# Design review: a minibinder against Nocardioides pyridoxamine 5'-phosphate oxidase

The binder covered a sheet of strands on pyridoxamine 5'-phosphate oxidase from Nocardioides, where leucines and valines lay among polar side chains, bordered by proline-rich loops. All structures and binding outcomes here were computed from modeled complexes, not measured.

Target sequence: MSIPVEIADLAAALEDFGAGYLLTVSTSAGVKAVTVEPTLEGGTLLVRAPGRGTLANLAAHEAVTVLFPPREPRGHTLLVDGTATACGDTGEDVRVEPTGAVLHRPADHADGPPAPGAGGCGHDCTPVT

Starting binder, 92 residues: GDDEDDEIEEWIVEIMAIVIYALAKRKAPPSEIYKAAYKIAREMLSDVPPDEIDDYMDRNPDDVFREVYQRLGNDDFEIYFSDDAAALRLAS

Structure prediction before any mutation:
């Protein structure tokens, strides 16, 4: 299930997440997925020094995603899509301008507390097929 | 059913699914998508021995792919990966 997050609400959404992954792609060089700790400044995400492979990818293909995994099982993942440009004194940093964001979680589970007895909390006698 | 094993396996599937989805949106090469998803899963489940994650993925490549596809609910994912799905399973 995907819940759209307005860009104006991104700062509040990020409070529930820690480090993320900056995902960059080049059609000729492949995929880079690097752990990042972005900071939100003036509506953009600042990523410090994610590495030369990431910089090479985004120079070829500016469309990127920052993935913030859930901190807990069955928690939401935050996906922030955006356009990336190099910044900083020597071009070693990255600024991502968000173009869209969603909260995504595993399908078919209610948002409320787990129902008592659905999984047999304290009782593990529910048969498996 | 061991509840701890099921929870870890659910985590592996969930992480693999969302990373694969995000990278398919970016038109990543299929052979690179699996590597990146596996890397991220190992980093997120650092408390789980890497051999256990490797053993699960070796044992259940079709089941993991099917769970990934069902969780994403993405017909475009199946179309995008139709020829490469077998290669993705074999490359693991």
């Amino acid at each position: 299930m995907s819940i759209p997050v307005e860009i104006a609400d991104l700062a509040a959404a990020l409070e529930d997440f820690g480090a993320g992954y900056l995902l960059t792609v080049s059609t000729s060089a492949g995929v880079k997925a690097v752990t990042v700790e972005p900071t939100l400044e003036g509506g953009t995400l600042l990523v410090r020094a994610p590495g030369r492979g990431t910089l090479a990818n985004l120079a070829a293909h500016e469309a990127v995603t920052v993935l913030f995994p859930p901190r807990e099982p069955r928690g939401h993942t935050l996906l922030v899509d955006g356009t990336a440009t190099a910044c900083g004194d020597t071009g070693e940093d990255v600024r991502v301008e968000p173009t869209g964001a969603v909260l995504h979680r595993p399908a078919d589970h209610a948002d409320g507390p787990p129902a008592p007895g659905a999984g047999g909390c304290g009782h593990d006698c529910t048969p498996v097929t | 059913g061991d509840d701890e094993d099921d929870e870890i396996e659910e985590w592996i599937v969930e992480i693999m699914a969302i990373v694969i989805y995000a990278l398919a949106k970016r038109k990543a090469p299929p052979s690179e998508i699996y590597k990146a998803a596996y890397k991220i899963a190992r980093e997120m489940l650092s408390d789980v021995p890497p051999d256990e994650i490797d053993d699960y993925m070796d044992r259940n490549p079709d089941d993991v792919f099917r769970e990934v596809y069902q969780r994403l609910g993405n017909d475009d994912f199946e179309i995008y990966f139709s020829d490469d799905a077998a290669a993705l399973r074999l490359a693991s």

The binder's first helix ran from target P73 across L67 and L79 to D81. Its second helix lay against target Y21, V31 and A33.

## 1. D3F and M44R

With D3F and M44R, the predicted interaction was essentially undisturbed, and the starting design stayed. Binder position 3 made no lasting contact either way. In a shifted pose, the arginine kept methionine's contact with target P69 but traded target Y21 for a hydrogen bond to the P70 backbone.

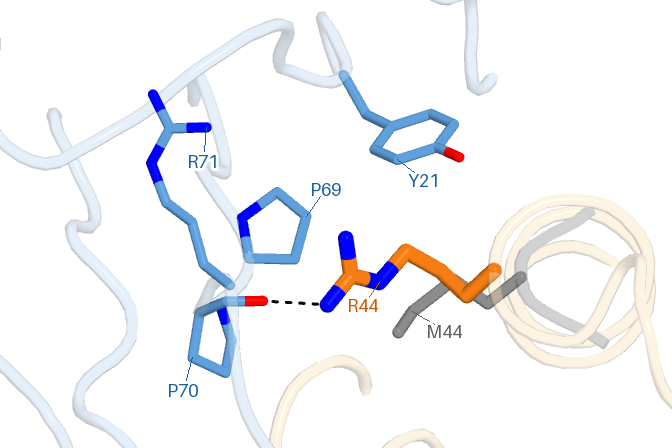
M44R (old side chain gray, new orange) beside target Y21, P69 and P70 (blue), with the old binder overlaid on the new pose. Each close-up shows one of several predicted models, with close polar atoms joined by dashes; the text counts only contacts that most of the models share.

## 2. I18Q, A22I, R26K and I40D

Introducing I18Q, A22I, R26K and I40D sharply lowered predicted affinity and left no reliable pose. Binder I40 had rested on target Y21 and A33, where burying a charge could be costly, but the four effects could not be separated.

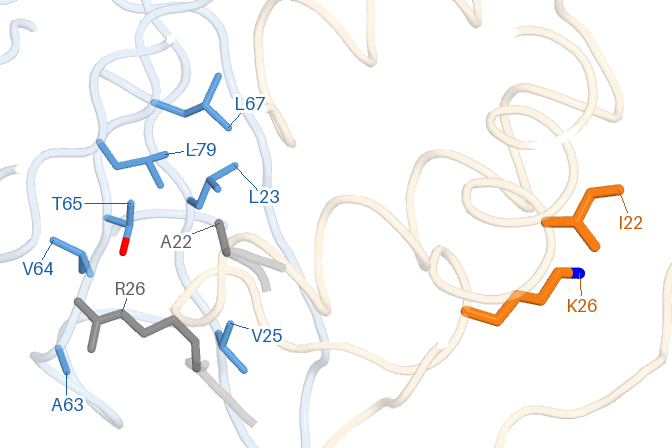
R26K and A22I overlaid on the earlier pose, near target V25, T65 and L79.

## 3. I18T and I40Y

The I18T and I40Y changes seemed to hurt modeled binding badly, and the mutant could not be placed with confidence. Threonine may have lost isoleucine's packing against target L67 and L79, or tyrosine may have crowded target Y21 and A33.

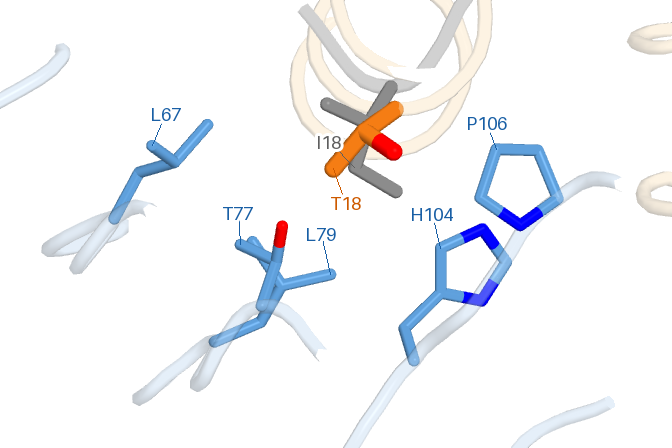
I18T beside target L67, T77, L79 and H104.

## 4. E32Q and A36L

Due to E32Q and A36L, the predicted interaction was undermined. Binder Q32 exchanged packing for a hydrogen bond to the target V31 backbone. Leucine pressed against target V31 and A33, which alanine had only grazed. The pose moved and binder K39 lost its bond to target A33, suggesting too little room for leucine.

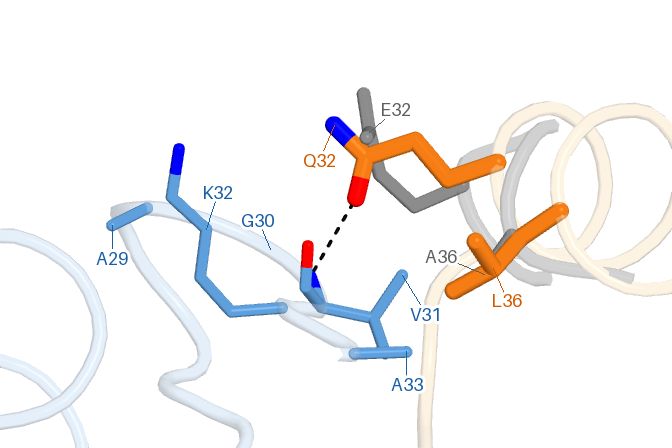
E32Q and A36L along target G30, V31 and A33.

## 5. E7M and V19I

Introducing E7M and V19I lowered the computed affinity. Methionine lost glutamate's contact with target P73, while isoleucine, like valine, only brushed target L67. The binder shifted, and its R26 lost a salt bridge to target D81.

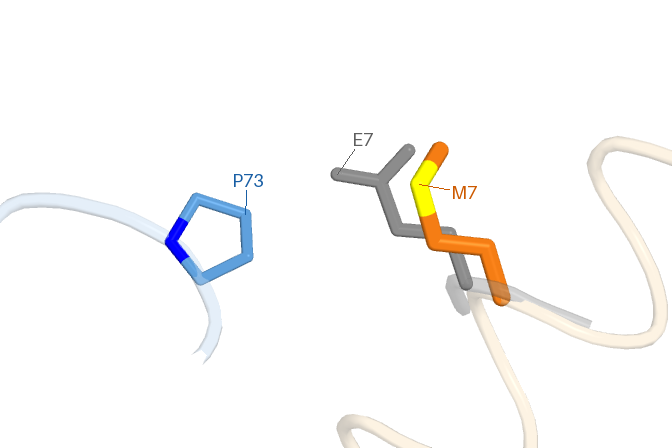
E7M near target P73.

## 6. V19S, L23R, K27W and I40W

The V19S, L23R, K27W and I40W changes appeared very damaging to predicted binding, and no dependable pose emerged. Binder L23 had sat against target L23 and V31, a nonpolar patch probably unsuited to arginine. Tryptophan may also have been too large for binder position 40.

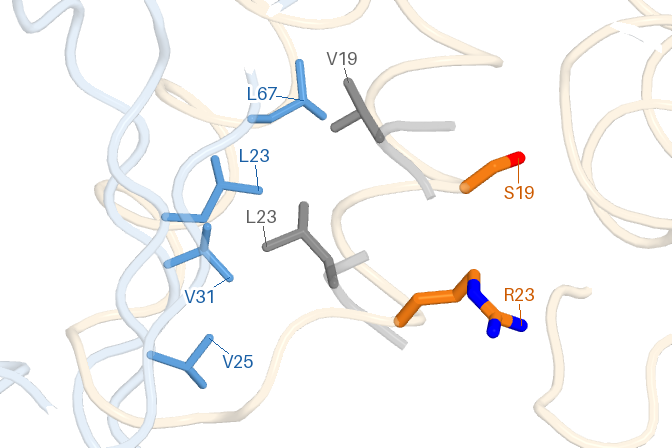
L23R and V19S overlaid on the earlier pose, near target L23, V31 and L67.

## 7. W11Y, I18S, R26L and R71E

Due to W11Y, I18S, R26L and R71E, the modeled interaction was reinforced, and this mutant became the best design so far. Tyrosine kept tryptophan's packing on target P70, E72 and P73, adding a hydrogen bond to the P70 backbone. Serine replaced much of isoleucine's packing with hydrogen bonds to target T77 and H104.

Leucine gave up arginine's polar bonds, including the salt bridge to target D81, and lay against nonpolar target L23, V25, A63 and V64. On the third helix, glutamate reached target M1, S2 and H104, where arginine had only skimmed A107. No single mutation could be credited.

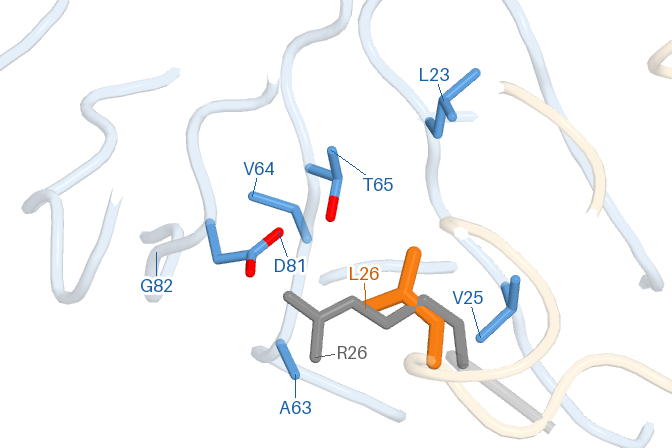
R26L among target L23, V25, A63, V64 and D81.

## 8. L23V and E71F

Introducing L23V and E71F greatly reduced expected affinity, leaving the pose uncertain. Valine may have fallen short of target L23 and V31, and a phenylalanine side chain could not reproduce glutamate's hydrogen bonds to target M1 and S2.

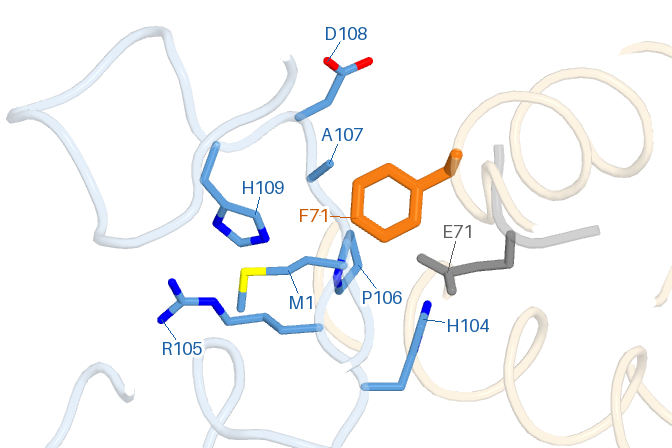
E71F overlaid on the earlier pose, near target M1, H104 and P106.

## 9. E7R

The E7R change seemed to help predicted binding and was carried forward. Glutamate had touched target P73, whereas arginine held no stable contact in this model. Contacts elsewhere were both gained and lost, and did not clearly explain the result. Reduced repulsion between the binder's acidic start and target E72 was one possibility.

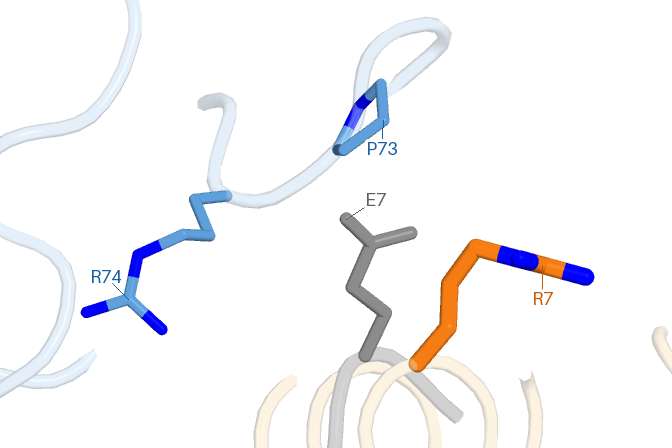
E7R near target P73 and R74.

## 10. D55R

Due to D55R, the computed interaction was severely undermined. Neither side chain made steady contact with the target, although binder E71 lost a hydrogen bond to target H104. That hardly explained so large a drop; the aspartate may have supported the binder's own third helix.

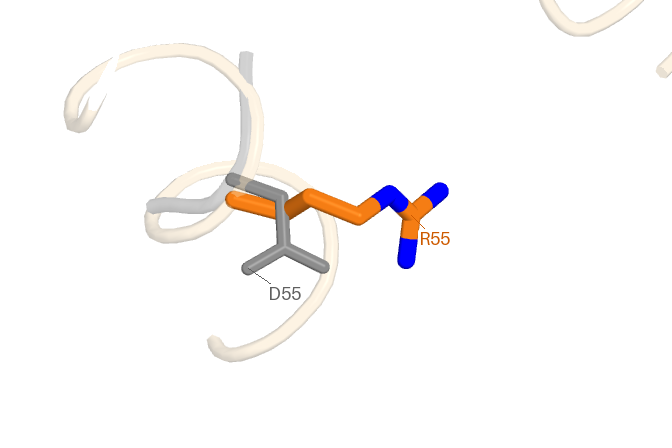
D55R, with no target residue close enough to draw.

## 11. E14D and M44V

Introducing E14D and M44V lowered predicted affinity. Aspartate kept a hydrogen bond to target H109 and switched backbone partners from G75 to R74, but lost glutamate's packing against both loops. Valine retained target P69 without reaching Y21. Either shortening could have been responsible.

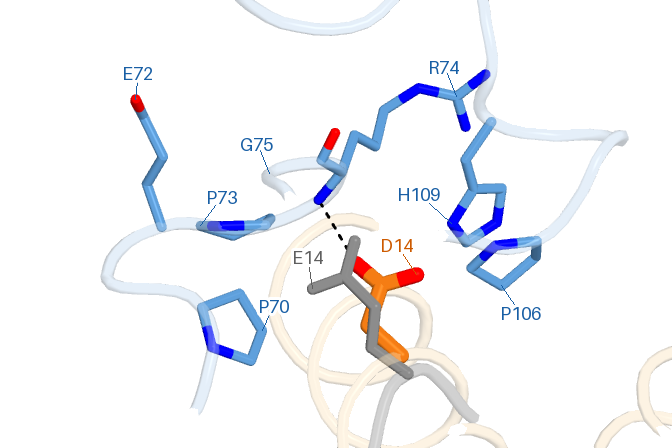
E14D between target R74, G75, P106 and H109.

## 12. V13T, A28L, I40V and E43I

The V13T, A28L, I40V and E43I changes seemed to hurt modeled binding. Threonine still touched target P106, and leucine gained packing on target V25 and A29. However, binder V40 no longer reached target A33, and binder I43 replaced a hydrogen bond to target Y21 with nonpolar contact. The second helix's losses plausibly outweighed the gains.

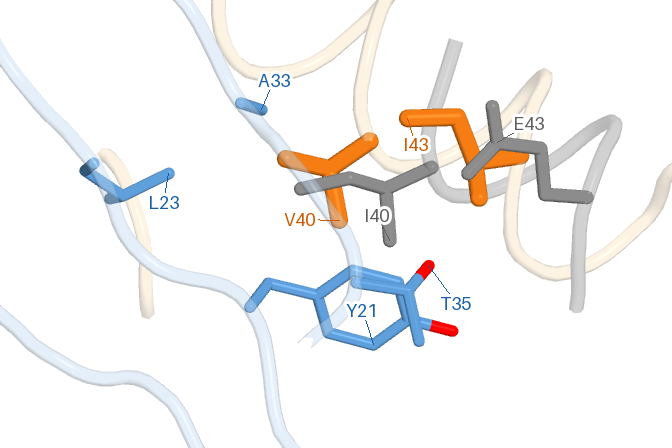
I40V and E43I beside target Y21, A33 and T35.

## 13. M44L

With M44L, the predicted interaction was about the same, and the mutation was not kept. Leucine covered target Y21 and P69 as methionine had, consistent with their similar size and hydrophobicity.

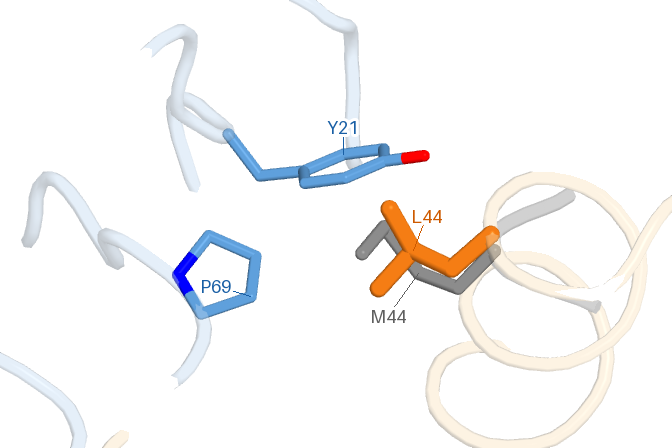
M44L beside target Y21 and P69.

## 14. E14G and P61A

Introducing E14G and P61A raised predicted affinity, giving a new best design so far. Glycine surrendered glutamate's hydrogen bonds to target G75 and H109, yet binder I15, S18 and V19 gained packing on target P69, L79 and L67, respectively. Removing the side chain may have let the helix settle closer. Alternatively, alanine may have steadied the third helix, although binder position 61 had no regular target contact.

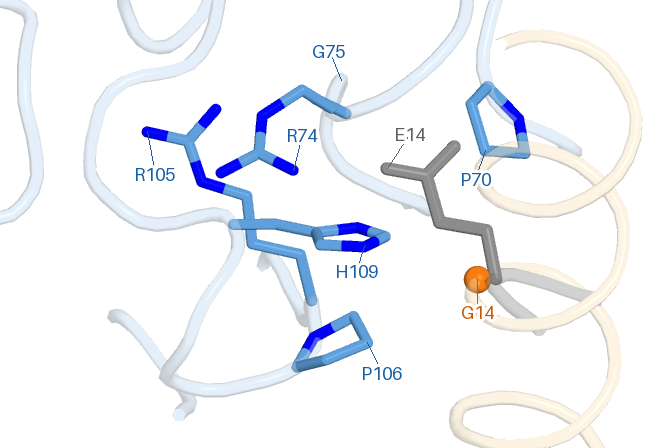
E14G near target P70, G75, P106 and H109.

## 15. K25R and E32A

The K25R and E32A changes seemed to do little to computed binding, and neither was retained. Arginine preserved lysine's salt bridge to target D81. Alanine still touched target V31 but lost the hydrogen bond to its backbone, suggesting that bond was dispensable here.

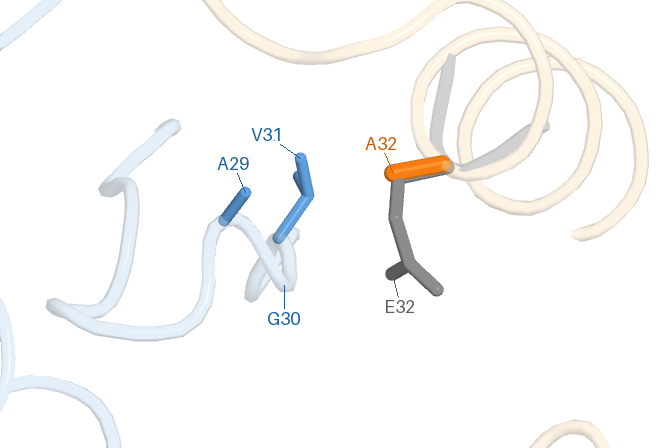
E32A beside target A29, G30 and V31.

## 16. I15Y and A17L

Due to I15Y and A17L, the predicted interaction was greatly weakened. Tyrosine spread beyond target P69 to L67, P70 and T77, and leucine beyond target P106 to H104. Meanwhile, binder Y11 lost its hydrogen bond to target P70, and binder R7 a contact it had by then made with target P73. The added bulk may have disturbed the first helix's seating.

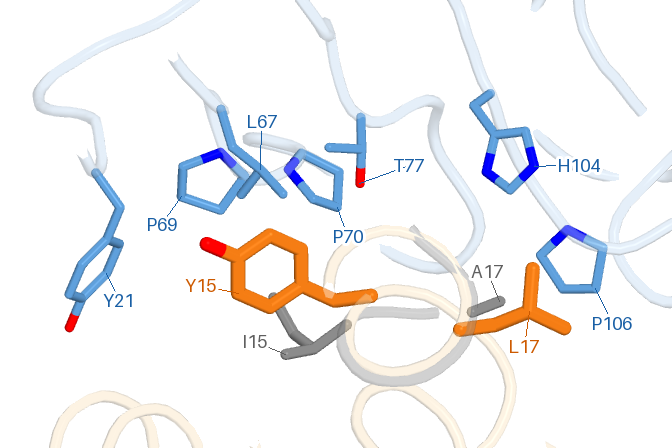
I15Y and A17L among target L67, P69, P70, H104 and P106.

## What this target wants from a binder

Mutant 14 was the best overall, with far better predicted binding than the start and a confidently modeled interface. It carried E7R, W11Y, E14G, I18S, R26L, P61A and R71E.

Final sequence: GDDEDDRIEEYIVGIMASVIYALAKLKAPPSEIYKAAYKIAREMLSDVPPDEIDDYMDRNADDVFREVYQELGNDDFEIYFSDDAAALRLAS

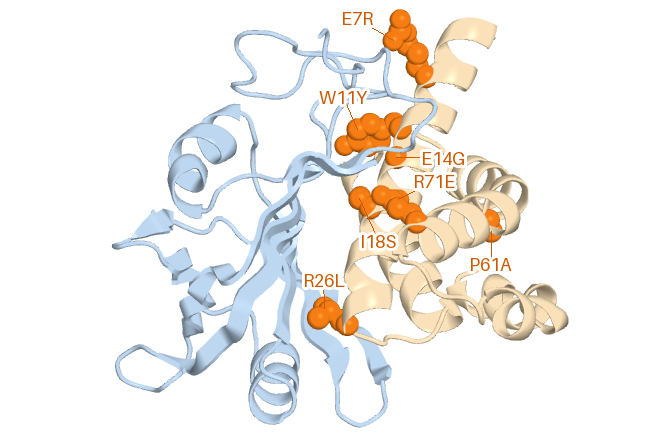
The final complex, with the target pale blue, the binder pale orange and side chains changed from the start as orange spheres.

The predictions favored medium-sized aliphatic side chains at binder positions 23, 26 and 40, covering target Y21, L23, V25, V31 and A33. Around them, the best design placed polar partners: binder Y11 for the target P70 backbone, S18 for target T77, a positive charge at 25 for target D81, K39 and E43 for target A33 and Y21, and E71 for target M1 and H104. Arginine was preferred at binder position 7, while position 44 accepted methionine or leucine.

The models also favored small residues at binder positions 14, 17 and 36, and argued against enlarging I15, replacing I40 or putting arginine at 55. Only E7R, D55R and M44L were tested alone, so the other preferences remained inferences from combined mutations and modeled contacts.